The chemical problem here was a site with two characters. One part of the target, a RidA family protein from bacteria, offers a helix with a greasy face, which rewards side chains that can shed water against it. Beside it runs a strand whose backbone can pair with a strand of the binder, and such pairing depends on alignment as much as on side chains. A binder has to satisfy both at once. Everything below, the structures and the verdicts on binding alike, was computed by a structure prediction model, and no experiment has tested it.

Target sequence: MNSVRQFILLLSALLGTQAAVAQQLQYSNPPGLPTSKNYTQIVVTQGSRIAYISGQVSANAKGEIINKGDFRGQTKQVLENLKIALEAVGATFADVIKTTTYVVNTDAEKIGIVRDIRSQYFTSAGRSASAVDSPNPPASTYVGVQGLYDKDVLIEIEAIVALK

Starting binder sequence: SRLRLRQTLTLRLRDARGNPAIVIADEYDDLDNPDLVVYEGTVTRFDDRGRPHTKTFTMRVPR

Modelled complex:
Amino acid sequence: MNSVRQFILLLSALLGTQAAVAQQLQYSNPPGLPTSKNYTQIVVTQGSRIAYISGQVSANAKGEIINKGDFRGQTKQVLENLKIALEAVGATFADVIKTTTYVVNTDAEKIGIVRDIRSQYFTSAGRSASAVDSPNPPASTYVGVQGLYDKDVLIEIEAIVALK
Amino acid sequence: SRLRLRQTLTLRLRDARGNPAIVIADEYDDLDNPDLVVYEGTVTRFDDRGRPHTKTFTMRVPR
């Protein structure tokens, strides 16, 4: 017996809606795990089609790597490329449920740059941004690597998206 | 009742027409009534003009 499912059903009935919830996203941070504004520990989806977005790198539409040697510029380009992919499936950054970030020869400065630029895209994404508190950040993995597909690629981000 | 926090939840719900609702809730074990789980928080819905409408709730649910 799943108390969260029963809670959703009862809440929907009390609000006078039809019991048919077509999509749900559940964001949770169990008290035994740390909390952060930058990611969510667990994201559960039901009733969603799922899109897997290939890892994005700092490349233009012709496939040329741009912002070579410029980690900050590459990070911004990757998020712009993710935005293009999201728009192609009718999604926004609020619909992303998981990201994995791969960074060549990572360090504390690079972590900070990724956090700052990523927040510019994820915090403005959803209807929950009407204020008050916090975006619903995806689950997240960040990993340092020795190299990516091309020697001039410094960062790659892949995403899993819960489609409406 | 004595309550022990189990987790914090944010739910994004959409009905078949795509209408969103946002639920922010704390989930508790009820230590004095062990067959119950307690949810406490807010639900926000949006009207046709996109204005948020938020209600608070406390709800007890069988385990």

The starting binder, a 63-residue minibinder, laid its first strand along target residues 22 to 28. Its T10 and R12 paired backbone to backbone with the target's Y27 and L25, and its R14 with A22 and Q23. L11, V23, A25, F57, M59 and V61 gathered around the target's helix, mostly at F7. R12 also formed a salt bridge with the target's D95.

The first mutant carried T8N. T8, on the binder's first strand, sat only lightly against the target's Y27, S28 and N29. The T8N variant, set against the starting design, was predicted to be an equivalent binder of the target. N8 stayed just as lightly placed near the same three residues, while the binder's L5 picked up a contact with P31. One small polar side chain had replaced another at the rim, which probably explains why little changed. The starting design remained the best so far.

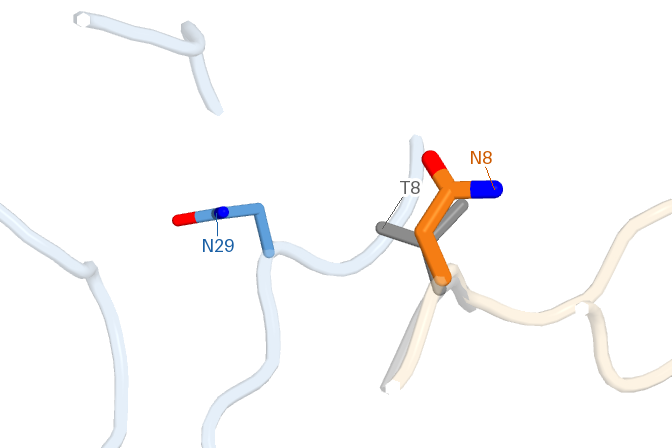
Close-up of T8N, with the old side chain in gray, the new one in orange and the target's N29 in blue. Each close-up shows one of several predicted models, with close polar atoms joined by dashes; some don't hold up in repeat predictions, and the text doesn't count them.

L9T came next. L9, on the same strand, rested against the target's V4. In the L9T variant, the predicted interaction with the target was weakened. The model could no longer place the binder with confidence, so there were no new contacts to read. Threonine is smaller and more polar than leucine, and probably gave V4 too little greasy surface. The change was dropped.

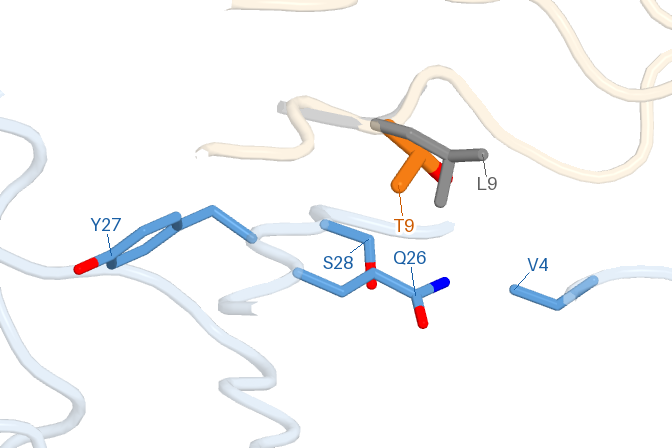
Close-up of L9T, with the target's V4, Q26, Y27 and S28.

The F57W mutant altered the binder's fourth strand, where F57 packed on the target's F7 and L11. Annotation for the binder: F57W made it bind the target worse, by prediction. Again no reliable placement emerged. Both side chains are aromatic and greasy, so the likelier trouble was tryptophan's greater bulk. The starting design was still the one to beat.

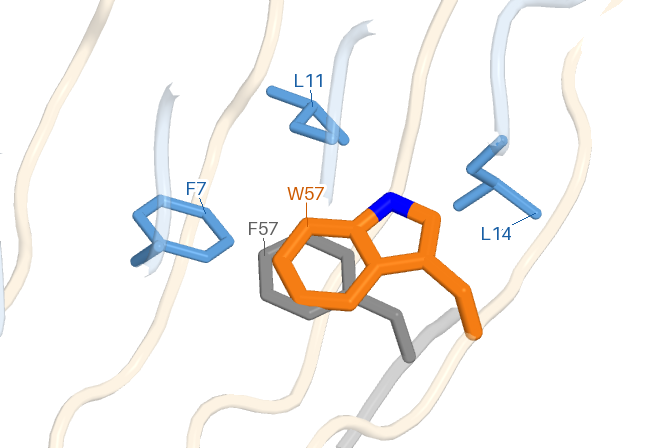
Close-up of F57W, with the target's F7, L11 and L14.

L9Q returned to the leucine that touched V4. The L9Q variant was expected to lose affinity for the target. Its position on the target could not be modelled with any certainty. Glutamine is close to leucine in size but polar, which suggests that position 9 needed greasiness and not just volume. The change was not kept.

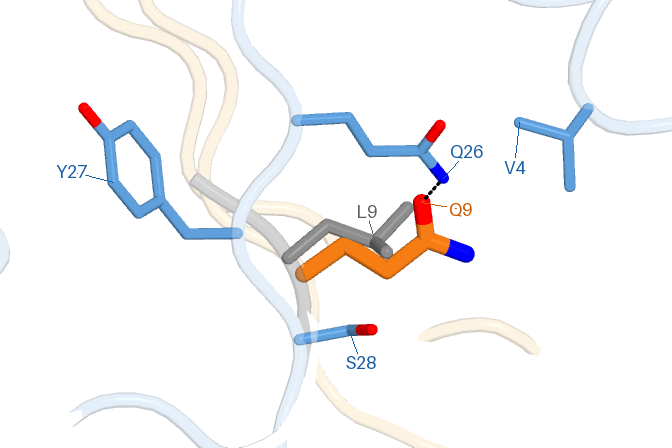
Close-up of L9Q, with the target's V4, Q26, Y27 and S28.

In the E27P mutant, the change fell on the second strand, where E27 made only slight contact with the target's S3 and V4. It was E27P that was being evaluated, and the resulting binder was predicted to be a far looser binder of the target than the best design so far. No trustworthy complex was produced. Since E27 touched so little, the harm probably came from within the binder: proline's rigid ring sits poorly in a strand. The starting design stood.

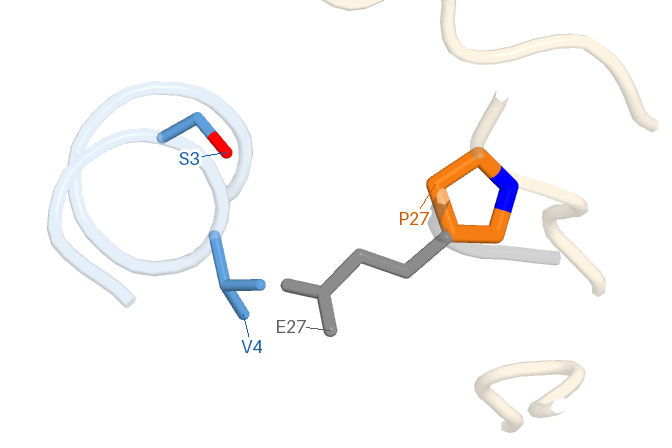
Close-up of E27P, with the target's S3 and V4.

T10V replaced a residue in the middle of the first strand. T10 paired backbone to backbone with the target's Y27, and its side chain lay against N136. The T10V variant, set against the best design so far, was predicted to be a stronger binder of the target. The binder had shifted: V10 now paired with L25 and packed on L25, Y27 and S134, while T8 took over the pairing with Y27. Q7 gained contacts with Q26 and S28, but R12 gave up its pairing with L25. The new alignment may have mattered more than valine's own contacts, though the model does not separate the two. T10V was carried forward, and the design containing it became the best so far.

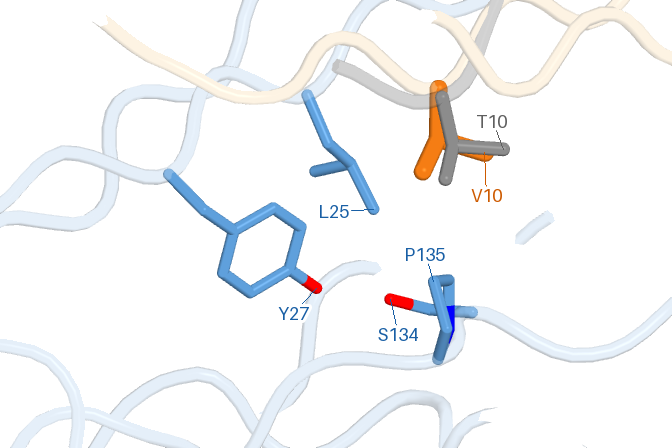
Close-up of T10V, the old binder laid onto the new pose, with the target's L25, Y27, S134 and P135.

Working from that design, the A25R mutant changed a small second-strand residue that packed on the target's F7. In the A25R variant, the predicted interaction with the target was greatly weakened. The model lost confidence in where the binder sat. Arginine is large and charged, and probably could not be accommodated beside the greasy ring of F7. Alanine stayed at position 25.

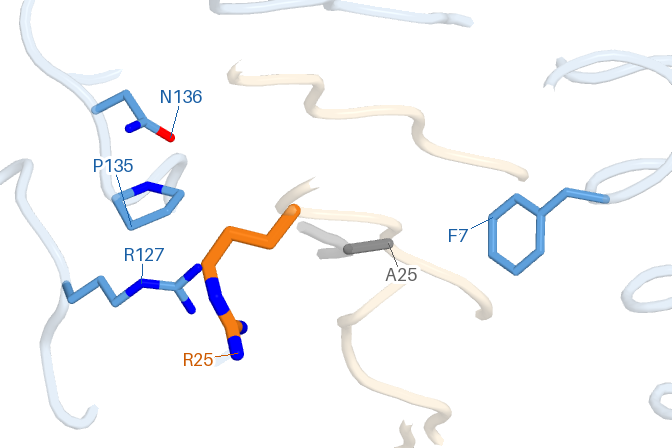
Close-up of A25R, the variant laid onto the earlier design's pose, with the target's F7, R127, P135 and N136.

L13Y changed a first-strand leucine that, in the shifted pose, packed on the target's T17 and V21. Annotation for the binder: L13Y made it bind the target worse, by prediction. Y13 left both of those residues and packed on the target's L15 instead. Tyrosine is bulkier and carries a polar hydroxyl, so it was probably a poor fit for the space leucine had filled. The T10V design was still the best so far.

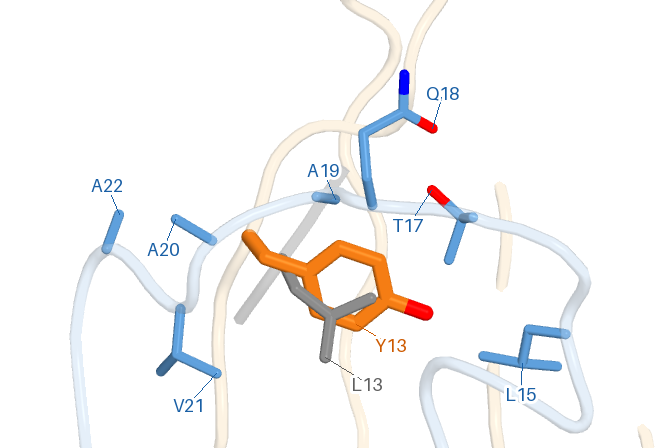
Close-up of L13Y, with the target's L15, T17, A19 and V21 among the residues drawn.

V10K revisited the changed position, where V10 paired with L25 and packed on L25, Y27 and S134. The V10K variant was expected to keep the affinity of the best design so far. K10 held the pairing with L25, lost its contacts with Y27 and S134, and bonded through its side chain to the backbone of V132. R12 had made a bond to that same backbone and now gave it up, so the exchange looked roughly even. Valine was kept.

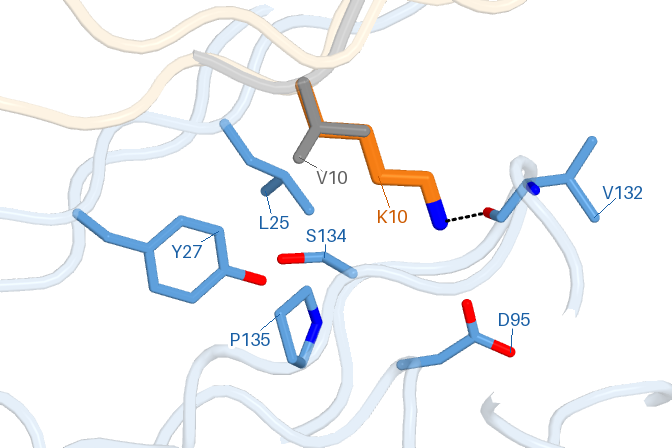
Close-up of V10K, with the target's L25, Y27, V132 and S134 among the residues drawn.

A25M put a different side chain at position 25, where alanine packed on F7. It was A25M that was being evaluated, and the resulting binder was predicted to be a tighter binder of the target than the best design so far. M25 still packed on F7. Around it, L11 gained F7, L9 exchanged V4 and F7 for Q24, and L13 reached A20. Methionine is longer than alanine and uncharged, and probably covered more of the greasy surface. A25M was carried forward alongside T10V.

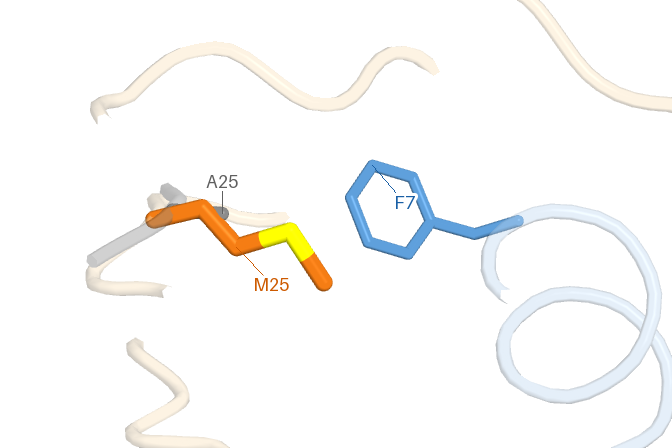
Close-up of A25M, with the target's F7.

The L11N mutant changed a first-strand leucine that packed on the target's F7 and Q24. The L11N variant, set against the best design so far, was predicted to be a weaker binder of the target. N11 kept a contact with F7, added one with the target's L11, and formed a hydrogen bond to Q24. Elsewhere, L13 lost A19 and Q7 lost Q26. The new bond evidently did not make up for putting a shorter, polar side chain against a greasy surface. Leucine stayed.

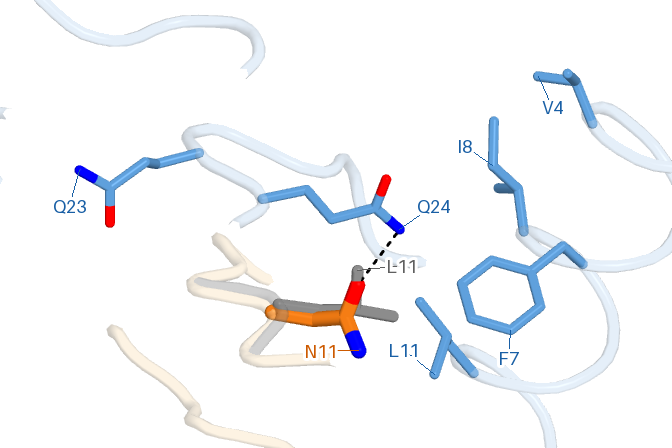
Close-up of L11N, with the target's F7, L11 and Q24 among the residues drawn.

L9R tested the leucine at position 9, which by now packed on Q24 and Q26. In the L9R variant, the predicted interaction with the target was greatly weakened. R9 did bond to Q24 and touch V4 and Q26, but Q7, V10 and L13 each lost a contact. A likely reason is the cost of bringing a charge close to greasy V4. The change was not carried forward.

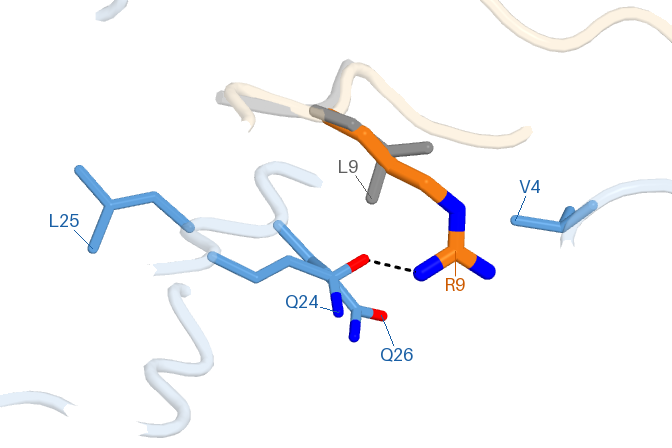
Close-up of L9R, with the target's V4, Q24, L25 and Q26.

M59I altered a fourth-strand residue that packed on F7. Annotation for the binder: M59I made it bind the target much worse, by prediction. I59 still packed on F7 and no other contact was seen to change, so the contacts do not explain so large a loss. Isoleucine's shorter reach is a possible cause, no more. Methionine remained at position 59.

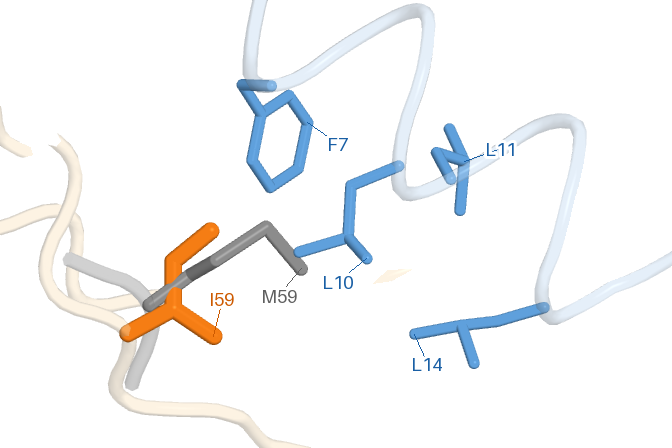
Close-up of M59I, with the target's F7, L10, L11 and L14.

The T44Y mutant changed a third-strand residue that only brushed the target's A131 and V132. The T44Y variant was expected to keep the affinity of the best design so far. Y44 packed properly on V132, and M59 gained the target's L11. Against that, V10 lost S134 and R12 lost its bond to the backbone of V132. These gains and losses may simply have cancelled. Threonine was retained.

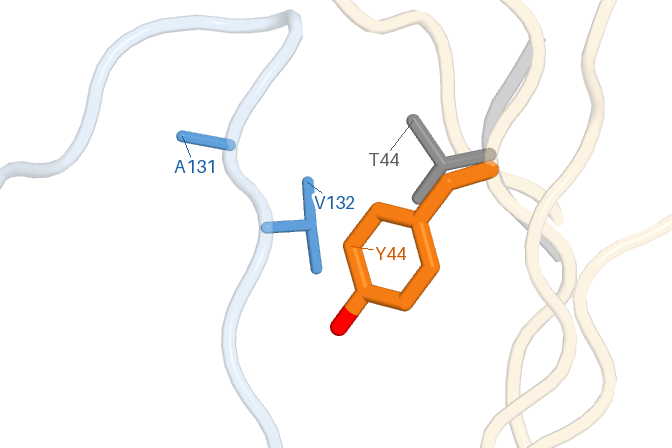
Close-up of T44Y, with the target's A131 and V132.

V61I enlarged a fourth-strand side chain that packed on the target's S3 and Q6. It was V61I that was being evaluated, and the resulting binder was predicted to be as tight a binder of the target as the best design so far. I61 kept S3 and Q6 and added F7 and L10, while Q7 lost Q26. Both side chains are greasy and differ little in size, which fits the small effect. Valine was kept.

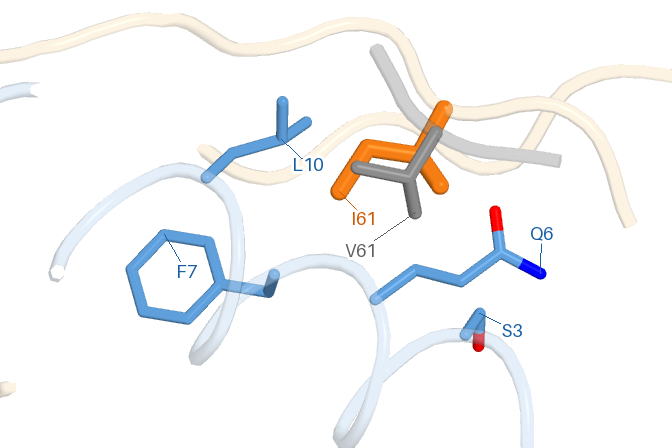
Close-up of V61I, with the target's S3, Q6, F7 and L10.

M25I swapped the methionine that packed on F7 for another greasy residue. The M25I variant, set against the best design so far, was predicted to be a far weaker binder of the target. I25 still touched F7, but V23 no longer did, L13 lost A20, and A16 lost its backbone pairing with Q18. Greasiness alone was evidently not enough; methionine's longer, unbranched shape probably suited the spot better. M25 stayed.

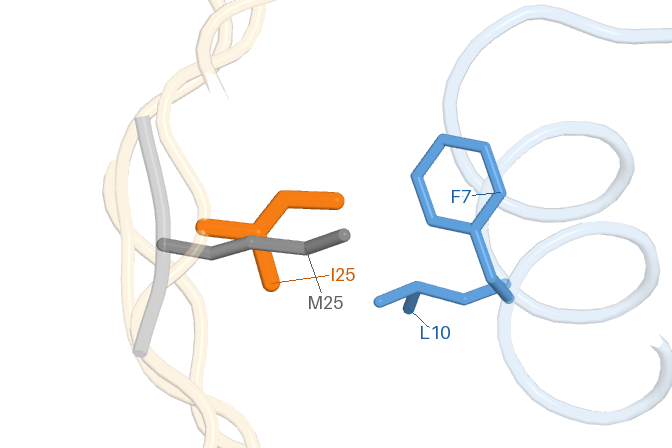
Close-up of M25I, with the target's F7 and L10.

The D15L mutant changed a residue at the end of the first strand, where D15 packed on the target's T17. In the D15L variant, the predicted interaction with the target was strengthened. The binder's new leucine packed on both T17 and A19. R17 gained a bond from its backbone to T17, and T44 packed on V132, although R12 lost its bond to the backbone of V132 and L13 lost A20. Trading a charge for a greasy side chain beside A19 probably helped. D15L was carried forward.

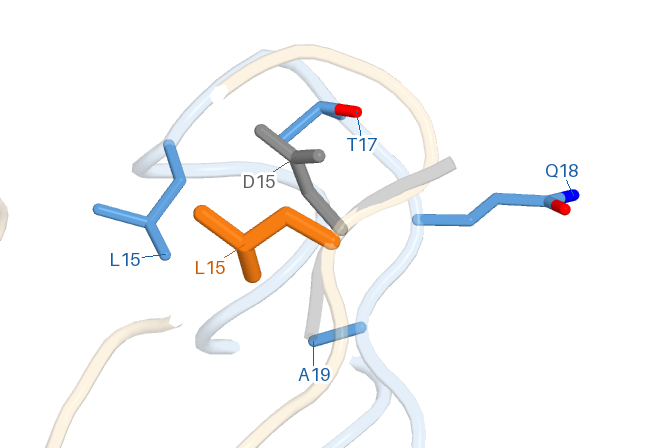
Close-up of D15L, with the target's L15, T17, Q18 and A19.

The overall best design therefore combined T10V, A25M and D15L, and was predicted to bind far better than the starting one.

Best binder sequence: SRLRLRQTLVLRLRLARGNPAIVIMDEYDDLDNPDLVVYEGTVTRFDDRGRPHTKTFTMRVPR

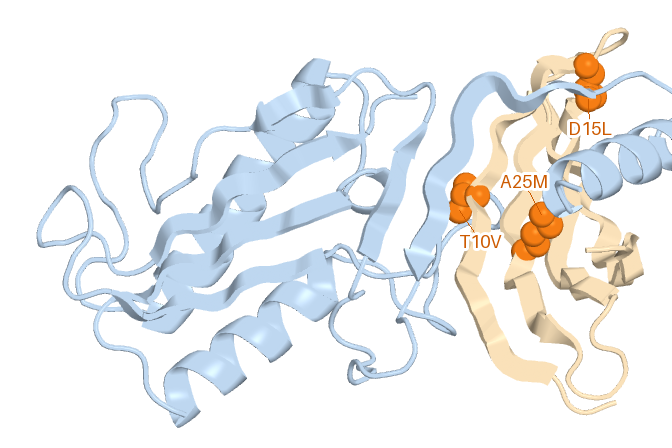
The whole final complex, with the target in pale blue, the binder in pale orange and the side chains that differ from the start as orange spheres.

What this target wants from a binder, as far as the predictions go, is a well-aligned first strand with greasy side chains around F7 and its helix. Positions 9 and 11 favored leucine: every polar or charged replacement tried there was predicted to weaken binding, even when it gained a hydrogen bond. Leucine also did better than tyrosine at 13, and phenylalanine better than tryptophan at 57, so extra bulk is best avoided at both.

Positions 25 and 59 favored methionine. Isoleucine was much worse at each, and arginine at 25 was worse still than the small alanine it replaced, so shape and charge both deserve care near F7. Position 15 favored leucine over aspartate. Position 10 gained from losing its threonine, but valine and lysine came out about equal, so that gain cannot be put down to greasiness alone.

Positions 8, 44 and 61 tolerated the one change tried at each, which leaves them free for other needs. Proline at 27 is best avoided, even though that residue hardly meets the target. The broader lesson the predictions favor is to protect the greasy core and the strand alignment first, and to distrust a new contact until the whole interface has been weighed.